# Mutating a minibinder against a Rho-binding antiterminator

Target, the Rho-binding antiterminator of Saccharospirillum sp.: MAAYQILDCDLHDYLEIACMHRYDLLVELLSGEQFNARALTTYTAKGKGEYLVLEADAGQQEVRIDRLLAITPLNPKACFGRVTFKP

Starting design, an 81-residue minibinder: SLKGMSPKERAAMKKILREMAALALKYFNEAQGLLAETRAERAAESSGRERATLDRYAKHYLHRVIKSGQWFNRSMALIAQ

Predicted structure:
Amino acid sequence: MAAYQILDCDLHDYLEIACMHRYDLLVELLSGEQFNARALTTYTAKGKGEYLVLEADAGQQEVRIDRLLAITPLNPKACFGRVTFKP
Amino acid sequence: SLKGMSPKERAAMKKILREMAALALKYFNEAQGLLAETRAERAAESSGRERATLDRYAKHYLHRVIKSGQWFNRSMALIAQ
């Protein structure tokens, strides 16, 4: 697995906003996997890896944010639409 | 705005705002720690390439400190209404 590289700070802001509003998200991963989950929080681990903490039907899970392709808030009054993390 | 809300509606909104403020404060404190740690690592680093990498990290952590502080202040101002 490749070493973590820090995310663009504007893109990281969207993750924190989603957590503060507790948005229900469509989460798209670079693997092609997609799922719905509620944004709970972010944190930075030892080694500077950054994680999005989500609540899905199966329970809480964490995604290292360099594996994200996109998030889309599903809430009707969300402040933003689909945000992509990779070109 | 909290104005014009029933006591129950106002309490529910203030609970949401307090939770947002708590999360913003968590991010502020985390970012401050990461920034301080990164600056200390940079001061000890002799490699120009590695110092440049640490400068990029410090810039991102400083951005988070500023943004989370702003979010905290906005949430607290709304609670005070």
């Amino acid at each position: 697995m490749a070493a973590y590289q820090i995310l663009d700070c504007d893109l990281h802001d969207y993750l924190e906003i989603a957590c503060m509003h507790r948005y229900d998200l469509l989460v798209e991963l670079l693997s092609g996997e997609q799922f719905n989950a509620r944004a709970l929080t972010t944190y930075t681990a030892k080694g500077k890896g950054e994680y999005l903490v989500l609540e899905a039907d199966a329970g809480q899970q964490e995604v290292r944010i360099d594996r994200l392709l996109a998030i889309t808030p599903l809430n009707p009054k969300a402040c933003f639409g689909r945000v992509t993390f990779k070109p | 705005s909290l104005k014009g809300m029933s006591p129950k509606e106002r309490a529910a909104m203030k609970k949401i705002l307090r939770e947002m403020a708590a999360l913003a404060l968590k991010y502020f404190n985390e970012a401050q720690g990461l920034l301080a740690e990164t600056r200390a690592e940079r001061a000890a680093e002799s490699s120009g390439r590695e110092r440049a990498t640490l400068d990029r990290y410090a810039k991102h952590y400083l951005h988070r400190v500023i943004k989370s502080g702003q979010w905290f202040n906005r949430s607290m101002a709304l609670i005070a209404q």

The site on the target combines a helical face running from C9 to H21, a strand from L40 to T44, the nearby strand residues K48 and E50, and loop residues including I6 and R22. It mixes nonpolar side chains (I6, I17, C19, M20) with acidic ones (D13, E16, E50). The binder's helix 1 lies along target M20 and the strand, while helix 2 runs from target I6 across the helical face.

All structures and effects on binding are computed, not measured. Each step mutates the reference, meaning the best design so far, and is compared with it.

## 1. R64Q

Modeling suggests that, upon R64Q, the binder loses much of its affinity. In helix 2, R64 rests against target H12, hydrogen-bonds to target T44 and forms a salt bridge with target E50. Glutamine is shorter and neutral, so it cannot supply that charge pairing. This may be why the variant has no reliably predicted binding arrangement.

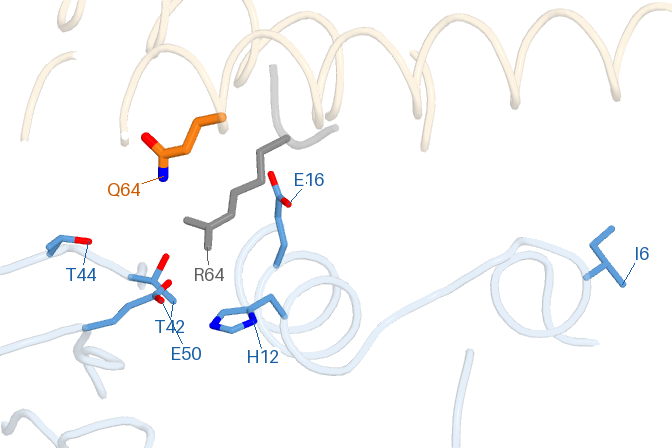
R64Q near target H12, E16, T44 and E50, with the old side chain in gray, the new one in orange and target residues in blue. In every panel, a dashed line is a polar contact in that particular model; the text counts only contacts that most of the models share.

## 2. Y27R + L34M + R64K

What Y27R + L34M + R64K produces is far weaker predicted binding. In helix 1, Y27 lies against target E16 and T42 and hydrogen-bonds to the strand, while L34 touches target T44. The variant gives up the aromatic ring and swaps the branched, charged tip of R64 for a single amine. Its placement is uncertain, and no one mutation can be blamed.

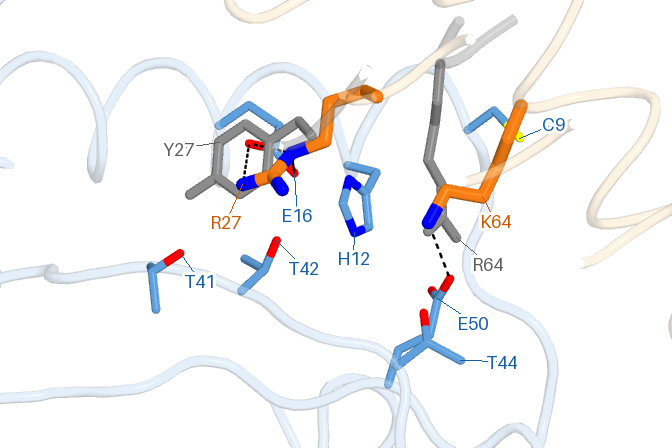
Y27R and R64K near target H12, E16, T41, T42, T44 and E50.

## 3. Y61W

Taken alone, the Y61W variant is expected to bind much less tightly than the reference. Y61, in helix 2, sits against target I6 and K48. Tryptophan keeps the first contact but trades the second for target T44. The larger ring may fit this space poorly, although so modest a change in contacts does not explain the size of the loss.

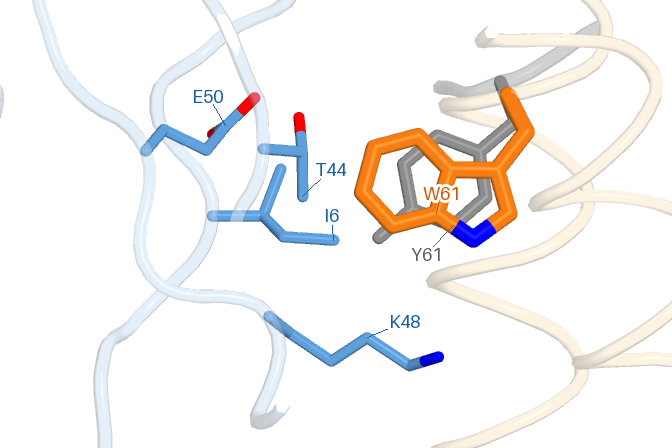
Y61W among target I6, T44, K48 and E50.

## 4. L23K + E37D + E41R

With L23K + E37D + E41R, modeled affinity falls sharply and no dependable complex emerges. All three positions are in helix 1. L23 covers target C19 and M20, whereas E37 and E41 only graze target K48. Placing a charge on that nonpolar patch is a plausible cause, but the mutations are not tested separately.

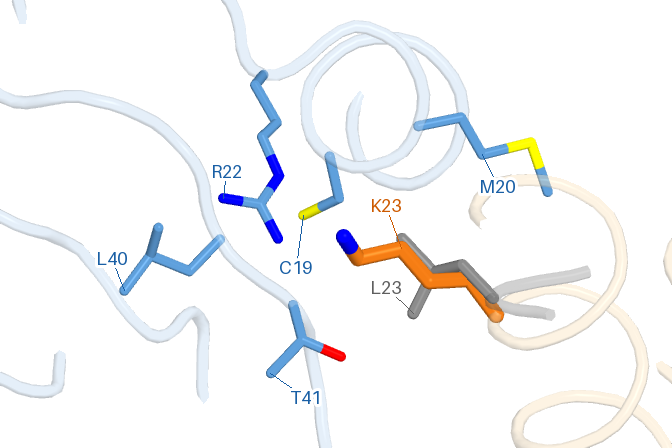
L23K beside target C19, M20 and R22.

## 5. E37D + H60Y + H63Y

The predicted result of E37D + H60Y + H63Y is weaker binding. In helix 2, Y60 keeps the histidine's contacts with target I6 and C9, adds target H12 and hydrogen-bonds to target E50. Y63 preserves the contacts with target C9 and D13, and binder Y57 gains a hydrogen bond to the backbone of target Y4. D37 loses only a marginal contact with target K48. These mostly added contacts do not account for the decline.

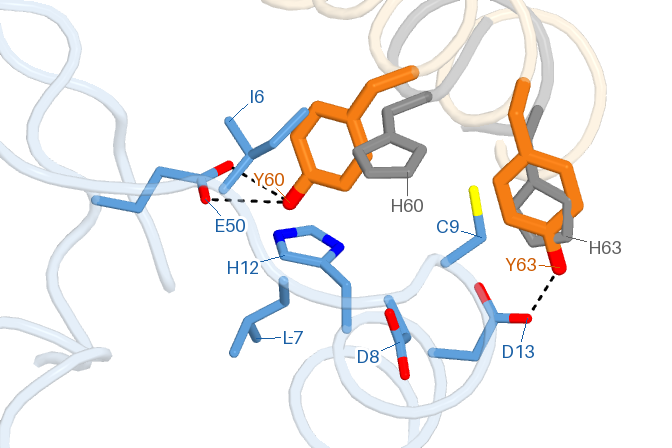
H60Y and H63Y near target I6, C9, H12, D13 and E50.

## 6. Y27F

On its own, Y27F is predicted to bind more tightly than the reference. Removing the hydroxyl costs the hydrogen bonds to target T41 and the backbone of target T42, but the ring stays against target E16 and T42. Binder H60 also gains contact with target E50. The ring appears to be what matters here, perhaps because the hydroxyl's bonds do not repay the cost of removing it from water. This variant becomes the reference.

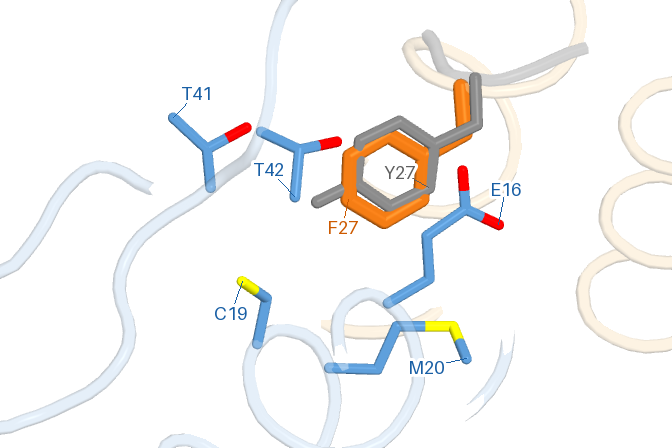
Y27F among target E16, C19, M20, T41 and T42.

## 7. M20W + T38R + W71H

Modeling indicates that M20W + T38R + W71H lowers affinity. In helix 1, W20 extends the contact with target M20 to its backbone and to target H21, while R38 brings a positive charge close to target K48. In helix 2, H71 hydrogen-bonds to target D13 but gives up the tryptophan's contact with target E16, and binder H63 loses its hold on target D13. Charge repulsion and the smaller ring could each outweigh the gains.

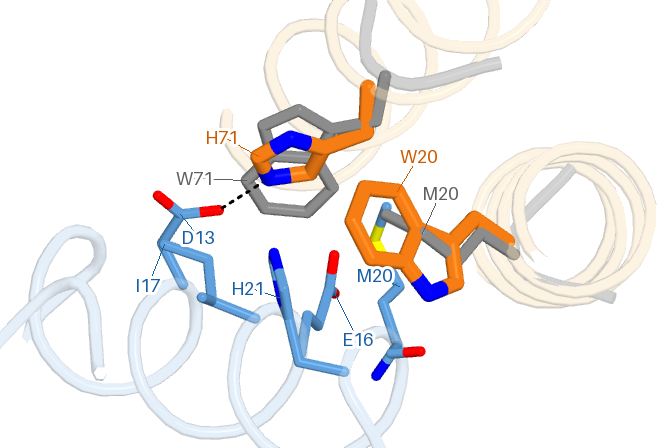
W71H and M20W near target D13, E16, I17, M20 and H21.

## 8. W71R

What W71R yields in the prediction is much weaker binding. W71 spreads its ring over target D13, E16, I17 and M20. Arginine could in principle pair with the two acids, but it offers less nonpolar surface and is more flexible. In this sequence it gives no trustworthy complex, so its contacts cannot be assessed.

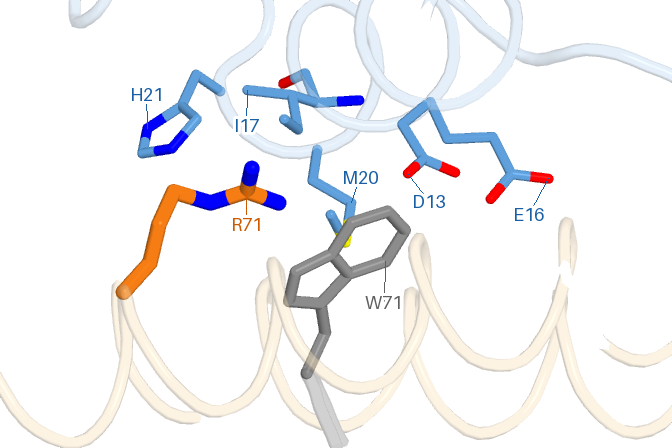
W71R, laid onto the earlier design's pose, near target D13, E16, I17 and M20.

## 9. K26Y + Y61L + R64F

The K26Y + Y61L + R64F variant is expected to bind far less tightly, and its position on the target is unresolved. K26, in helix 1, hydrogen-bonds to target T41 and the backbone of target T42. In this reference, Y61 only brushes the target, while R64 pairs with both target E16 and E50. Phenylalanine cannot replace those salt bridges, a likely contributor given step 1, though K26Y also removes a charge.

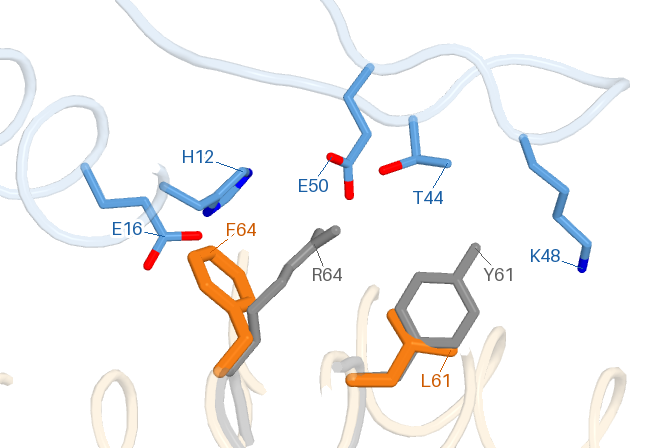
R64F and Y61L, laid onto the earlier design's pose, near target H12, E16, T44, K48 and E50.

## 10. T53E

Upon T53E, the modeled binder keeps about the same affinity. Neither side chain at this helix 2 position makes lasting contact with the target, which probably explains why the added charge is tolerated. Binder H60 loses contact with target C9 at no evident cost. The mutation is not carried forward.

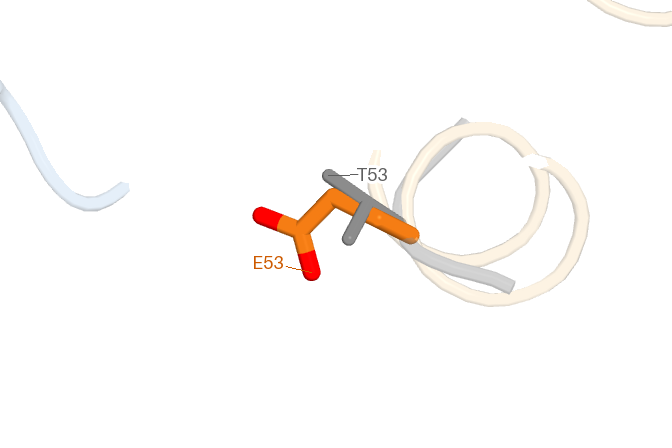
T53E, with no target residue close enough to be drawn.

## 11. L34D

L34D produces far weaker predicted binding. Leucine rests on target T44, which the short, charged aspartate hardly reaches. One helical turn away, binder E30 loses both its contact with target Y43 and its hydrogen bond to the backbone of target T44. L34 therefore seems to help seat this part of helix 1 against the strand.

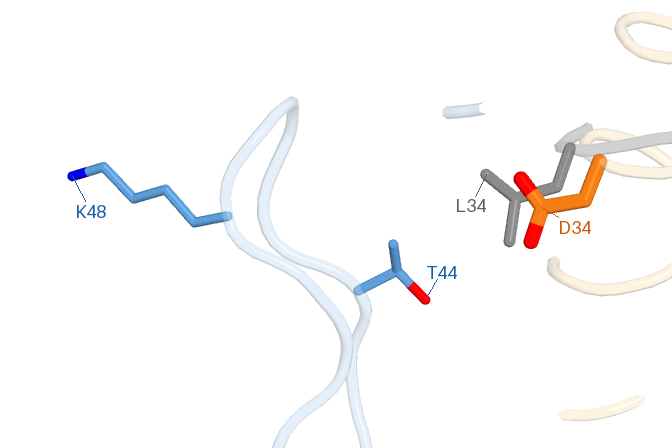
L34D near target T44 and K48.

## 12. R64Y

By itself, R64Y is expected to bind much less tightly than the reference, with no credible bound arrangement. Tyrosine offers a ring and a hydrogen-bonding hydroxyl, but no charge to pair with target E16 and E50. Together with R64Q, this suggests that polarity or bulk alone cannot stand in for the arginine.

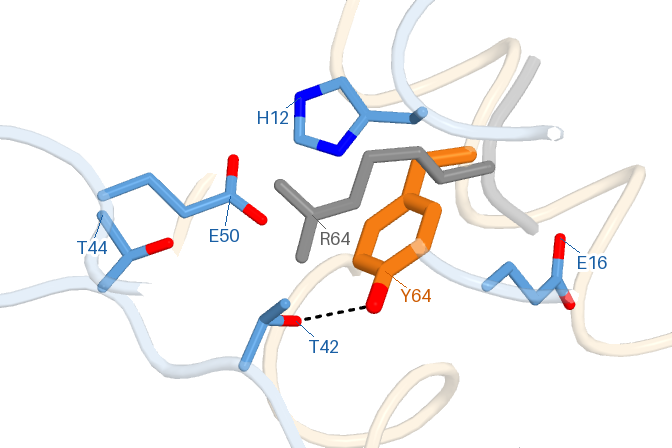
R64Y among target H12, E16, T42, T44 and E50.

## 13. K26R + F28H + W71R

Modeling suggests that, upon K26R + F28H + W71R, the binder gains affinity. R26 keeps the lysine's hydrogen bonds to the strand, and helix 1 position 28 makes no persistent target contact before or after. R71 lies across target D13, I17 and M20 and forms salt bridges with target D13 and E16, while binder R64 releases target E16. Binder A24 and F27 gain contacts with target M20 and C19, respectively.

Arginine seems to suit this mixed patch, with its carbon chain covering the nonpolar residues and its tip meeting the acids. Yet W71R alone fares badly on the same reference, so the gain depends on K26R, F28H or both, in a way the contacts do not reveal. All three mutations enter the new reference.

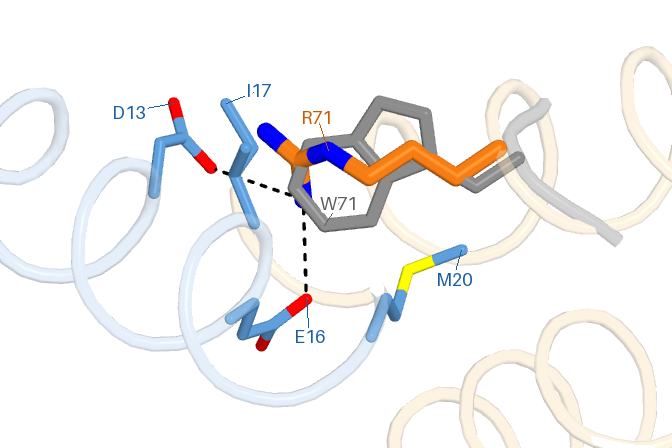
W71R beside target D13, E16, I17 and M20.

## 14. E30W + E41Q + Y61I

What E30W + E41Q + Y61I gives is a large predicted loss of binding, with no convincing placement. E30 lies against target Y43 and hydrogen-bonds to the backbone of target T44, while E41 and Y61 touch the target only lightly. Replacing the carboxylate at 30 with a bulky ring is a plausible cause, though it is not isolated.

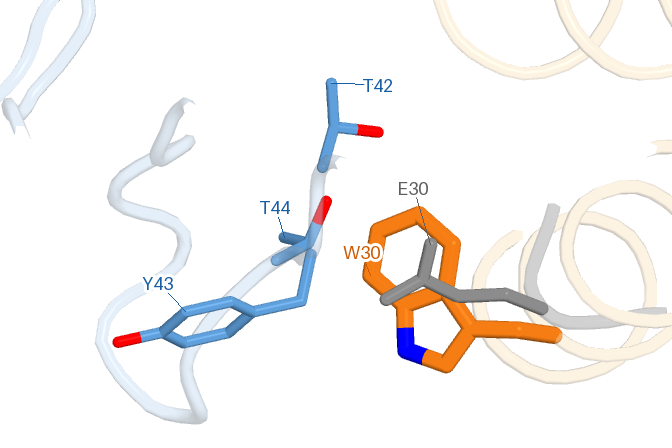
E30W, laid onto the earlier design's pose, near target T42, Y43 and T44.

## 15. E19Q

Taken alone, the E19Q variant is predicted to bind about as tightly as the reference. E19, in helix 1, forms a salt bridge with target R22, whereas glutamine makes no stable contact. The pair appears to contribute little, as is common for salt bridges that compete with water. The reference keeps E19.

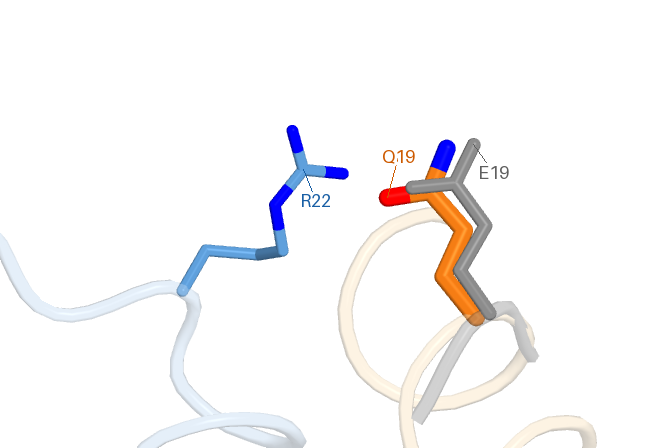
E19Q near target R22.

## 16. Y61L

With Y61L, modeled affinity is essentially unchanged. The tyrosine only skims target T44, K48 and E50, and leucine makes no consistent contact. Binder H60 exchanges its contacts with target E50 for target L7, and binder R64 loses its hydrogen bond to target T44. The ring thus seems dispensable in this reference, which points tentatively to the other mutations in step 9. Y61 is retained.

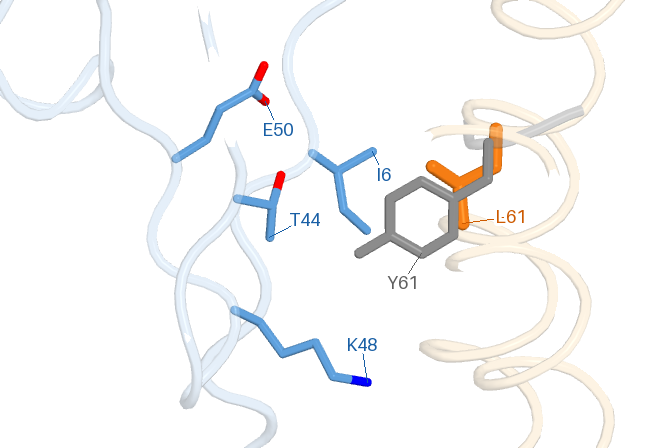
Y61L near target I6, T44, K48 and E50.

## 17. A24L + F27D + R71Y

The prediction for A24L + F27D + R71Y is far weaker binding, and the complex is poorly defined. A24L adds bulk where helix 1 meets target M20. F27D replaces the ring on target E16, C19 and T42 with an acid that could repel target E16. R71Y removes the charge that pairs with target D13 and E16. Any of these could contribute.

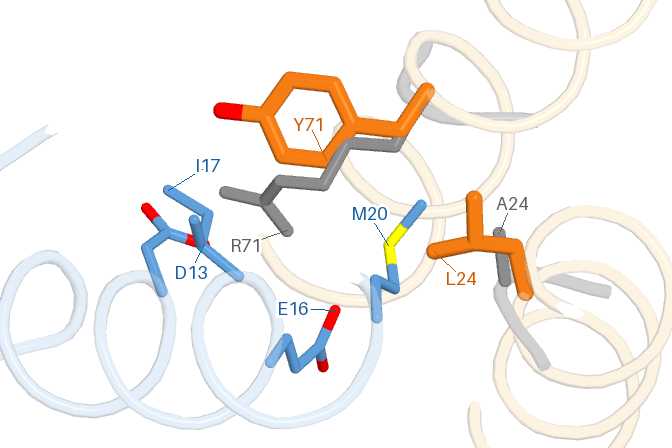
R71Y and A24L, laid onto the earlier design's pose, near target D13, E16, I17 and M20.

## The final design

The best design comes from step 13 and carries K26R + Y27F + F28H + W71R. It is predicted to bind far better than the starting design, with a confidently modeled interface.

Final sequence: SLKGMSPKERAAMKKILREMAALALRFHNEAQGLLAETRAERAAESSGRERATLDRYAKHYLHRVIKSGQRFNRSMALIAQ

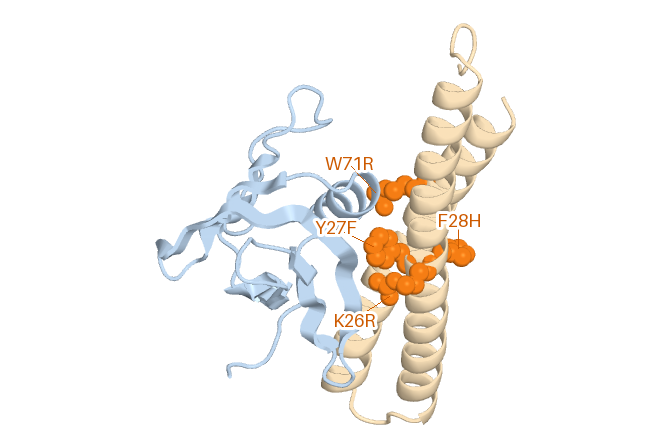
The final complex, with the target in pale blue, the binder in pale orange and side chains that differ from the start as orange spheres.

## What this target wants from a binder

In helix 2, the predictions favor arginine at 64, against target H12 and paired with target E50. Position 71 covers target I17 and M20 beside the acidic target D13 and E16. Tryptophan serves there, and arginine is favored only in combination with K26R + F28H. The best design keeps histidines at 60 and 63, near target E50 and D13.

In helix 1, the predictions favor phenylalanine over tyrosine at 27, against target E16, C19 and T42, and leucine over aspartate at 34, on target T44. Evidence from combined mutations also supports, less firmly, a nonpolar L23 on target C19 and M20, a basic hydrogen-bond donor at 26 for target T41 and T42, and E30 to bond with the backbone of target T44.

Binder positions 19 and 53 tolerate the changes tried, and 61 accepts leucine in the final design. The changes to avoid are neutral residues at 64, aspartate at 34, tryptophan at 61 and W71R on its own. Charges at 23 or 27 and a positive residue near target K48 are also suspect. Extra contacts alone do not ensure tighter predicted binding.